# Side-chain requirements of a nanobody against a DUF4326 domain-containing protein

The target was a DUF4326 domain-containing protein from Pseudomonadota.

Target sequence: MNEPTTPFRVQLRRTKGWRMPPNTVKVDRSTRWGNPHPLDAYPREWPVDERRQRAQADFRADLEAGRLDFTAADVRRELWGKNLACWCPLPKPGESDDCHAAVLLEIAGSAGSDLAPQAQKRPDSQDRTTDQ

Starting nanobody, numbered sequentially along the chain: QVKLQQSGGGLVQPGGSLRLSCAASESIRGGYAMGWYRQAPGNQRELVATIDSDDVIDYADSVKGRFTISRDNAKNTVYLQMNNLEPGDTAVYYCNLEIYLGRGRSKEYWGQGTQVTVSS

All structures and effects on binding described here are computed estimates, presumably reasonable, and none was measured.

## CDR2 and its arginine partners

The first variant combined D54L and Y100L. In the starting baseline, binder Asp54 formed a salt bridge with target Arg29, rested against Leu39 and hydrogen-bonded to its backbone, while binder Tyr100 hydrogen-bonded to target Arg14 and lay against Arg29 and Ser30. The variant scored far below the baseline and could not be placed reliably on the target. Leucine offers neither charge nor side-chain hydrogen bonds, so lost polar contacts at either position may have been responsible.

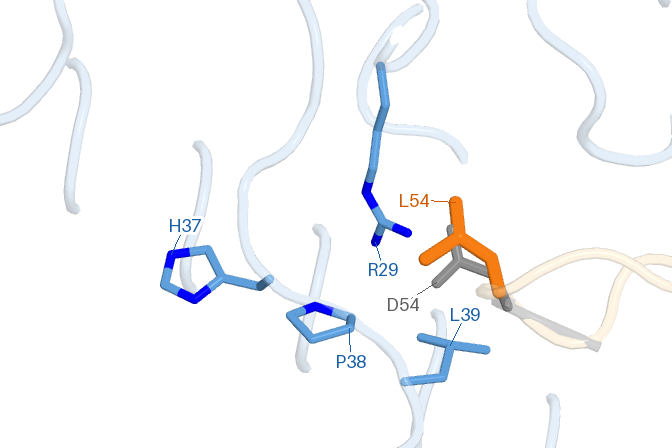
D54L laid onto the earlier pose, with the old side chain in gray, the new one in orange, and target Arg29, His37, Pro38 and Leu39 in blue. Throughout, dashed lines are the polar contacts of just the one model drawn; a bond that most other predictions lack is treated as absent in the text.

D52E and D58S altered binder Asp52, which grazed target Trp87, and binder Asp58, which lay against target Arg13 in a salt bridge. The pair was computed to be strongly unfavorable. No dependable binding mode emerged. Serine would forfeit the charge pairing, and the longer glutamate might crowd the tryptophan.

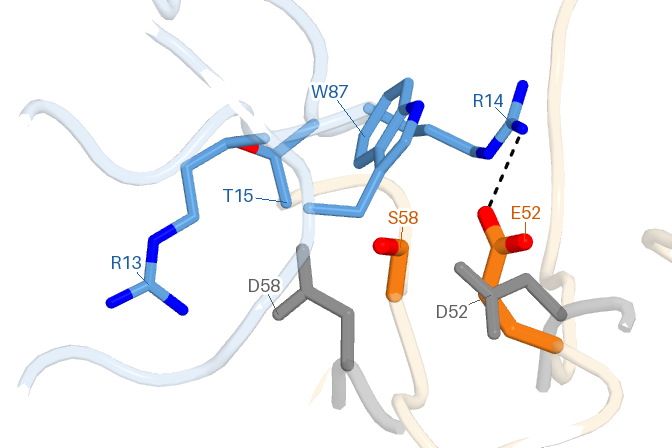
D58S and D52E beside target Arg13, Arg14, Thr15 and Trp87.

V56I and D58E changed binder Val56, in contact with target Trp87 and Pro89, and again the aspartate paired with target Arg13. This variant scored above the baseline and replaced it. Ile56 settled against target Trp87 and Cys88. Glu58 kept the salt bridge, extended its contact to target Arg14 and Thr15, and hydrogen-bonded to the Arg14 backbone, although binder Asp55 lost its salt bridge with target Arg51. Both substitutions preserved the chemistry while adding a carbon, which plausibly improved reach.

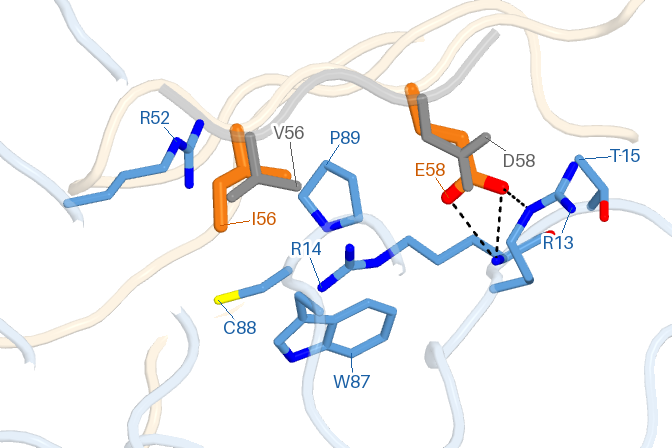
D58E and V56I with target residues including Arg13, Arg14, Thr15, Trp87, Cys88 and Pro89.

Next, E58Y replaced that glutamate beside target Arg13 to Thr15, and Y100F removed the hydroxyl of the binder tyrosine bonded to target Arg14. Together they were expected to hurt greatly. The nanobody's placement became uncertain, possibly because the new aromatic side chains could not stand in for the polar links to the arginines.

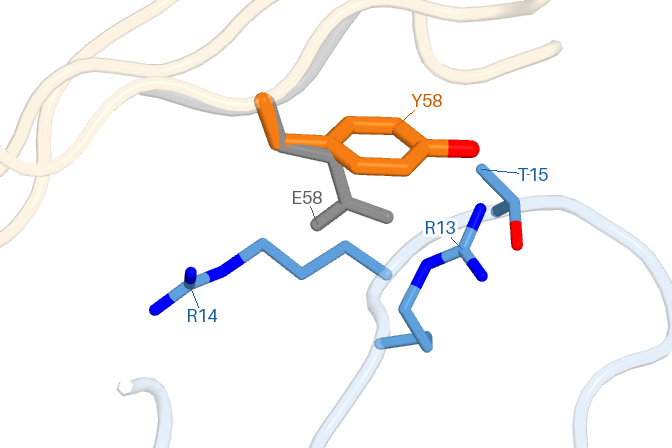
E58Y laid onto the earlier pose, near target Arg13, Arg14 and Thr15.

## The surroundings of target Arg14 and Arg29

Y59H and E98W involved binder Tyr59, in marginal contact with target Thr15, and binder Glu98, which formed a salt bridge with target Arg14. The result scored far below the baseline, with no trustworthy arrangement of the complex. A bulky indole may not fit where the glutamate lay, though a contribution from His59 could not be excluded.

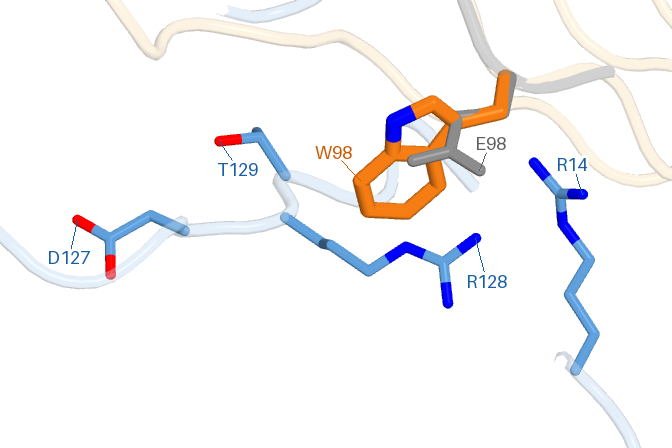
E98W laid onto the earlier pose, with target Arg14, Asp127, Arg128 and Thr129.

A33Y was paired with E108L. Binder Ala33 in CDR1 only brushed target Arg14, and binder Glu108 in CDR3 had no consistent partner. The combination was computed to be highly unfavorable. Tyr33 pressed against Arg14 and the nanobody shifted, losing the bonds from its Glu98 and Tyr100 to that arginine. Binder Arg103 exchanged its backbone hydrogen bond with target Ser30 for a salt bridge with target Asp69. The large ring probably needed more room than the site allowed.

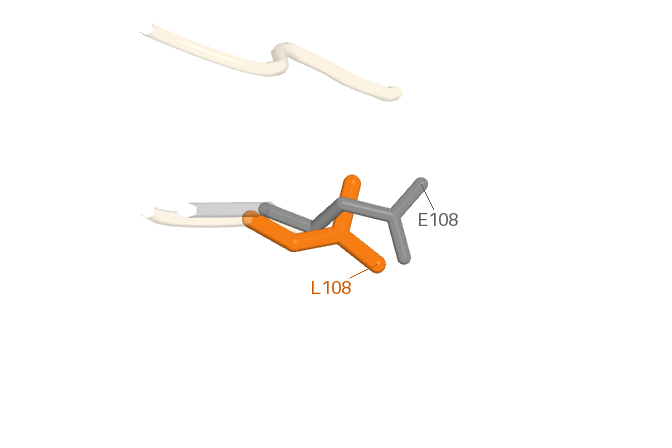
E108L, with the old binder laid onto the new pose and no target residue close enough to draw.

D54W and E98Q replaced the binder acids paired with target Arg29 and Arg14, respectively. These substitutions were expected to hurt severely, and the prediction settled on no clear orientation. Removing negative charge opposite an arginine-rich surface was a likely cause, perhaps compounded by the bulk of tryptophan beside target Leu39.

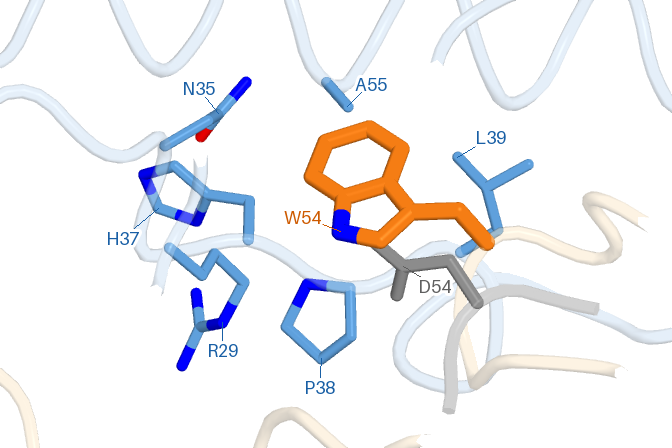
D54W among target Arg29, Asn35, His37, Pro38, Leu39 and Ala55.

E58D shortened the binder side chain lying along target Arg13 to Thr15, while K107E reversed the charge of a CDR3 lysine without lasting target contact. The variant scored below the baseline. Asp58 retained the Arg13 salt bridge and the Arg14 backbone bond but no longer packed along the loop, which may explain the decline. Elsewhere, binder Thr50 met target Arg14, binder Glu98 lost its salt bridge, and binder Arg71 approached the similarly charged target Arg44. Binder Arg103 again traded target Ser30 for Asp69.

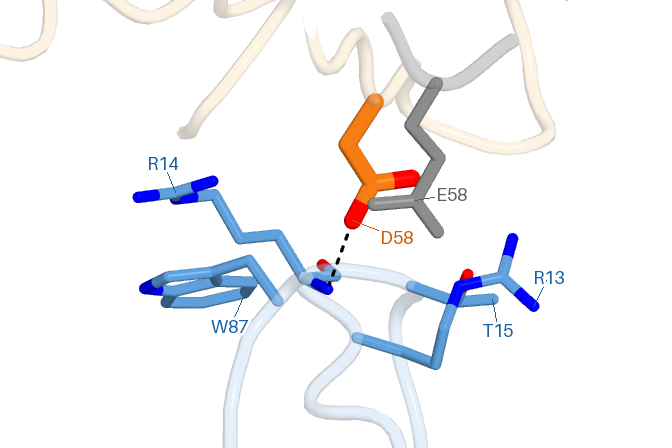
E58D beside target Arg13, Arg14, Thr15 and Trp87.

## Target Arg51 and the loop around Ser30

D55E and R103G changed binder Asp55, which now sat near the like charge of target Asp40, and binder Arg103, whose backbone hydrogen-bonded to that of target Ser30. The pair was computed to be favorable and was carried forward into the baseline. Glu55 formed a salt bridge with target Arg51, and Gly103 kept the backbone bond, which needs no side chain. The longer acid probably reached Arg51 more easily, and shedding a positive charge may also have suited this basic surface; the effects were not separated.

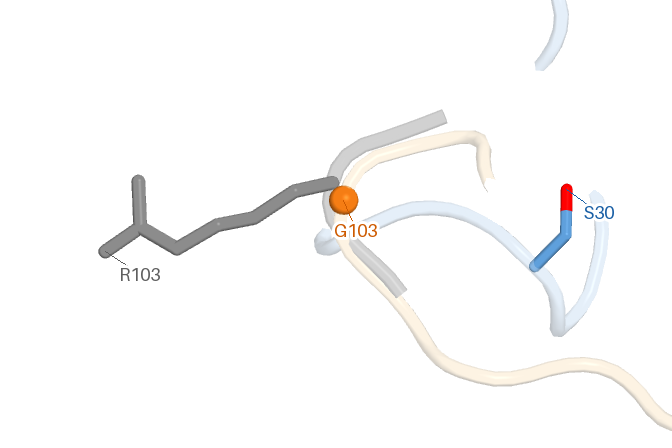
R103G next to target Ser30.

Y59Q and Y100F altered the binder tyrosine that skimmed target Thr15 and the one that engaged target Arg14, Arg29 and Ser30. This variant scored far below the baseline. Gln59 made no persistent contact, and Phe100 touched only Ser30. Binder Glu58 left target Thr15 and gained a salt bridge with Arg14, while binder Gly102 gained a backbone bond to target Ser30. Both variants containing Y100F had fared poorly, suggesting a role for the hydroxyl, although neither isolated it.

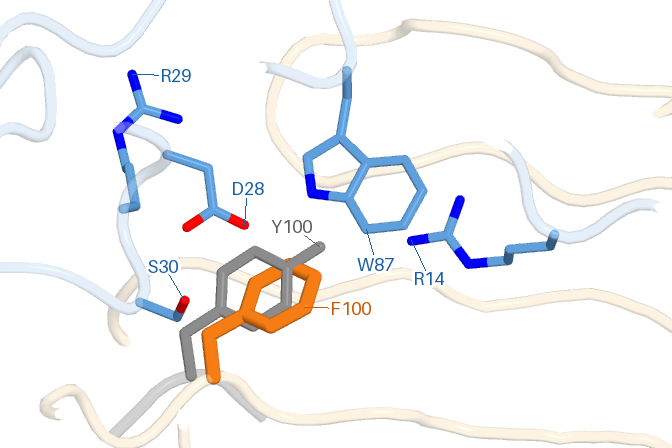
Y100F with target Arg14, Asp28, Arg29, Ser30 and Trp87.

D54N and E58Y neutralized the binder's salt-bridge partners of target Arg29 and Arg13. The change was expected to hurt substantially. No reliable complex was obtained. Asparagine nearly preserves the shape of aspartate, so the likelier causes were lost charge at either site or the bulk of Tyr58.

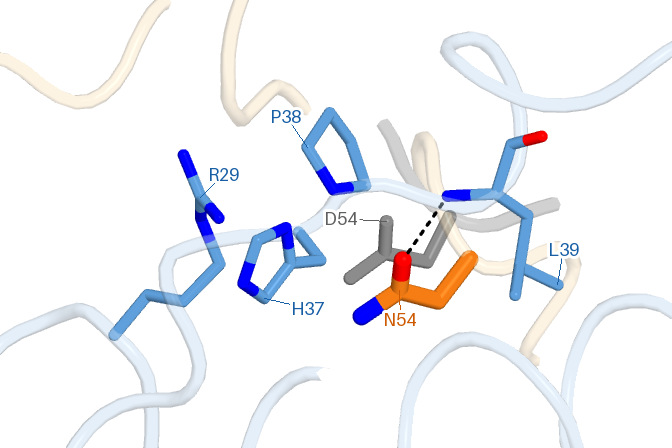
D54N near target Arg29, His37, Pro38 and Leu39.

G31A and G104P replaced binder Gly31, at the edge of target Arg29, and binder Gly104, joined to target Ser30 by a backbone hydrogen bond. The outcome was computed to be very unfavorable. Ala31 rested against Arg29, but Pro104 lost the hydrogen bond and scarcely reached Ser30. Proline lacks an amide hydrogen and restricts the backbone, either of which could have disturbed this part of CDR3.

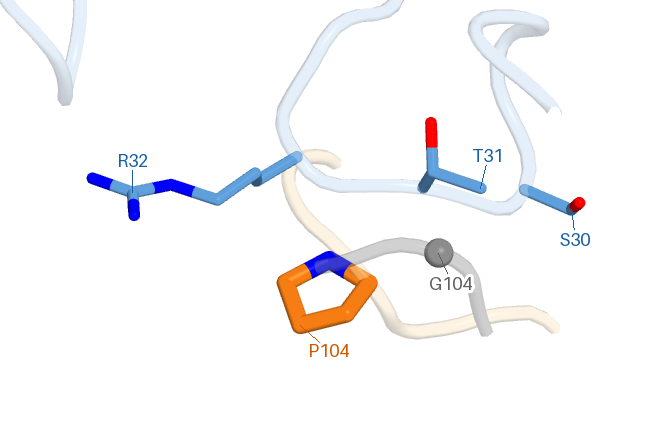
G104P, with the old binder laid onto the new pose, beside target Ser30, Thr31 and Arg32.

## The CDR2 segment from position 55 to 59

E55D and E58D shortened the binder glutamates that reached target Arg51 and the stretch from Arg13 to Thr15. The variant scored far below the baseline. Asp55 had no stable partner, and Asp58 held only Arg13, through packing and a salt bridge. Because charge was unchanged, side-chain length appeared to matter at one or both positions.

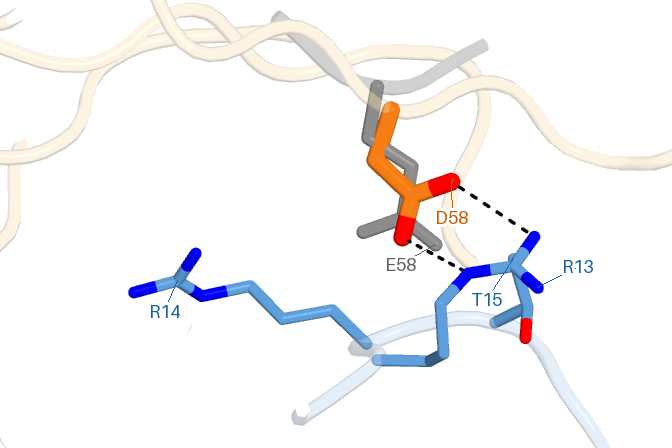
E58D facing target Arg13, Arg14 and Thr15.

M34L, at a binder methionine with no regular target contact, was then combined with E58D, again opposite target Arg13 to Thr15. This pairing was expected to hurt considerably. Leu34 likewise stayed out of contact, and Asp58 kept only its bond to the Arg14 backbone. Binder Glu98 and Tyr100 lost their bonds to target Arg14, and binder Leu47 left target Thr15. Target Asp40 gained a backbone bond with binder Ser53 and a salt bridge with binder Arg71, but also came near the like charge of binder Glu55. The shorter acid may have loosened the hold on the Arg13 loop.

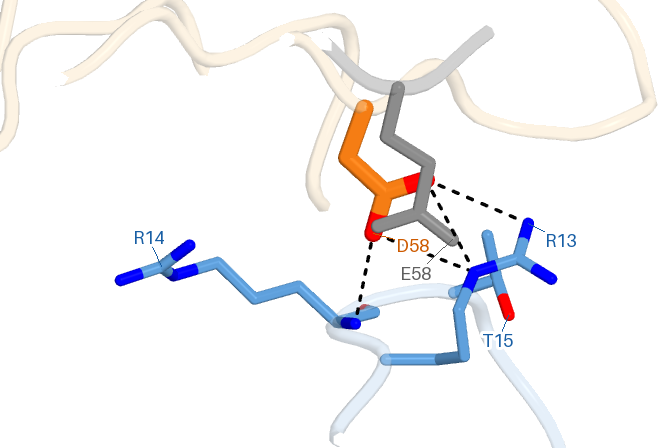
E58D shown with target Arg13, Arg14 and Thr15.

The single substitution Y59D placed an acid where the binder's tyrosine had lightly touched target Thr15. It was computed to be unfavorable. Asp59 made the same faint contact, so the contacts did not explain the result.

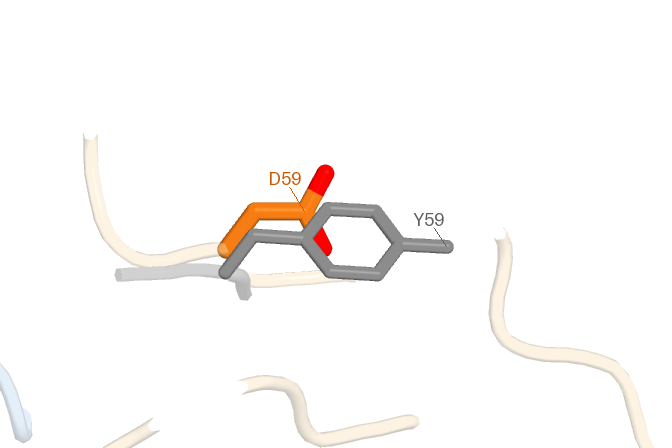
Y59D, with no target residue near enough to be drawn.

## CDR1 opposite target Arg29 and Arg14

G31Q added a side chain to binder Gly31, which had only grazed target Arg29. It scored far below the baseline. Gln31 lay against Arg29 and hydrogen-bonded to it, but binder Tyr100 lost its contact with that arginine. Glutamine may have competed with the tyrosine. Since alanine here had also accompanied a large decline, the loop may instead depend on the small size or flexibility of glycine.

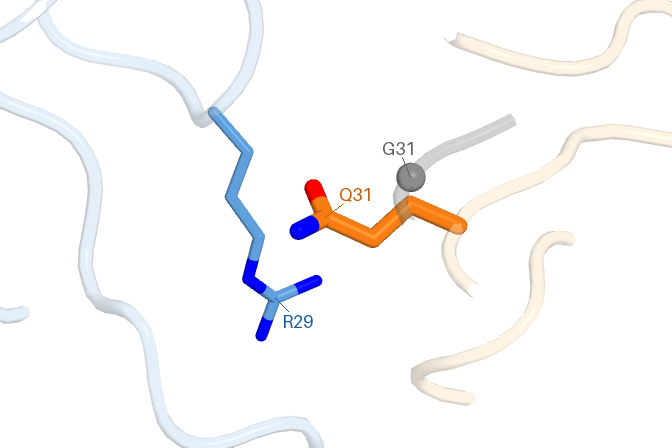
G31Q beside target Arg29.

A33V enlarged binder Ala33, which was in slight contact with target Arg14. The substitution was expected to help and joined the baseline. Val33 itself still only brushed Arg14. However, binder Tyr32 gained a hydrogen bond to target Asp40, and the backbone of binder Ser53 bonded to those of target Leu39 and Asp40. Binder Leu47 and Glu58 left target Thr15, and binder Glu98 lost its salt bridge. The benefit was probably indirect, with the small branched side chain adjusting how CDR1 and CDR2 sat.

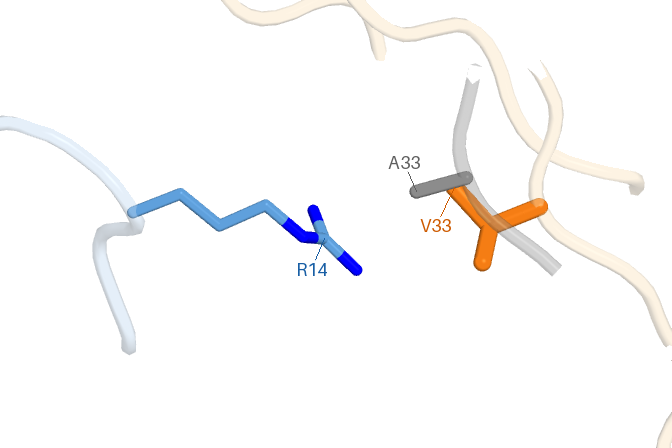
A33V beside target Arg14.

V33R and E58P replaced that valine near target Arg14 and binder Glu58, which by now formed salt bridges with target Arg13 and Arg14 and still bonded to the Arg14 backbone. The pair was computed to be strongly unfavorable. Arg33 lay against the like charge of Arg14, and Pro58 had no sustained contact. Repulsion and the loss of the acid could each have contributed.

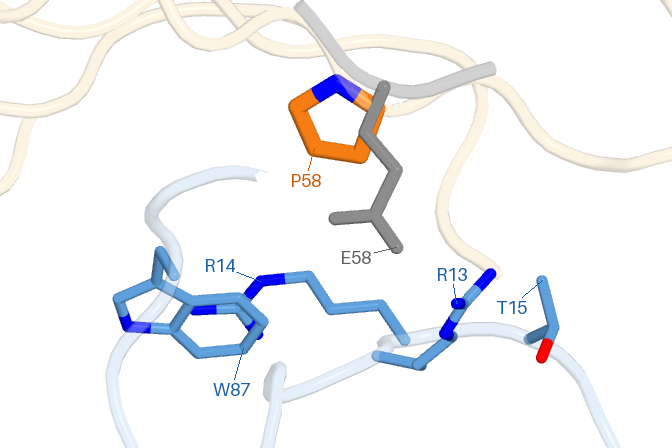
E58P with target Arg13, Arg14, Thr15 and Trp87.

## The interface as a whole

The best design carried A33V, D55E, V56I, D58E and R103G. It scored far above the starting nanobody, and its interface was predicted with confidence.

Final sequence: QVKLQQSGGGLVQPGGSLRLSCAASESIRGGYVMGWYRQAPGNQRELVATIDSDEIIEYADSVKGRFTISRDNAKNTVYLQMNNLEPGDTAVYYCNLEIYLGGGRSKEYWGQGTQVTVSS

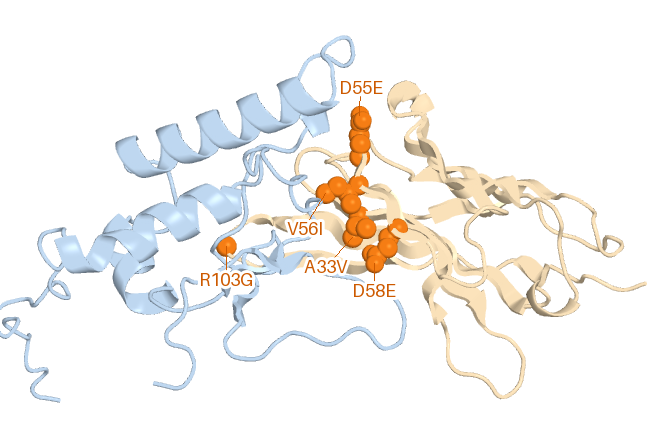
The final complex, with the target in pale blue, the binder in pale orange and the side chains that differ from the start as orange spheres.

Against this target, the predictions favor an acidic CDR2 matched to a surface of arginines. Binder Asp54 paired with target Arg29, binder Glu55 with target Arg44 and Arg51, and binder Glu58 with target Arg13 and Arg14. The longer glutamate appeared preferable at positions 55 and 58, and binder Ile56 supplied a hydrophobic contact with target Trp87, Cys88 and Pro89. These preferences came from paired substitutions, so individual contributions remain uncertain.

Around this core, the predictions favor glycine at binder position 31, valine at 33, tyrosine at 100 against target Arg29 and Ser30, and glycines at 103 and 104. Binder Tyr32, Ser53 and Arg71 added polar contacts with target Asp40. The salt bridge from binder Glu98 was absent from the best design, although both variants that replaced this residue scored poorly.

The predictions argue against neutralizing or shortening the CDR2 acids, placing large or positive side chains at binder position 33, adding a side chain at 31, or introducing proline at 104. Extra negative charge was not sufficient in itself, as Y59D showed: the favored acids were those positioned to reach a target arginine.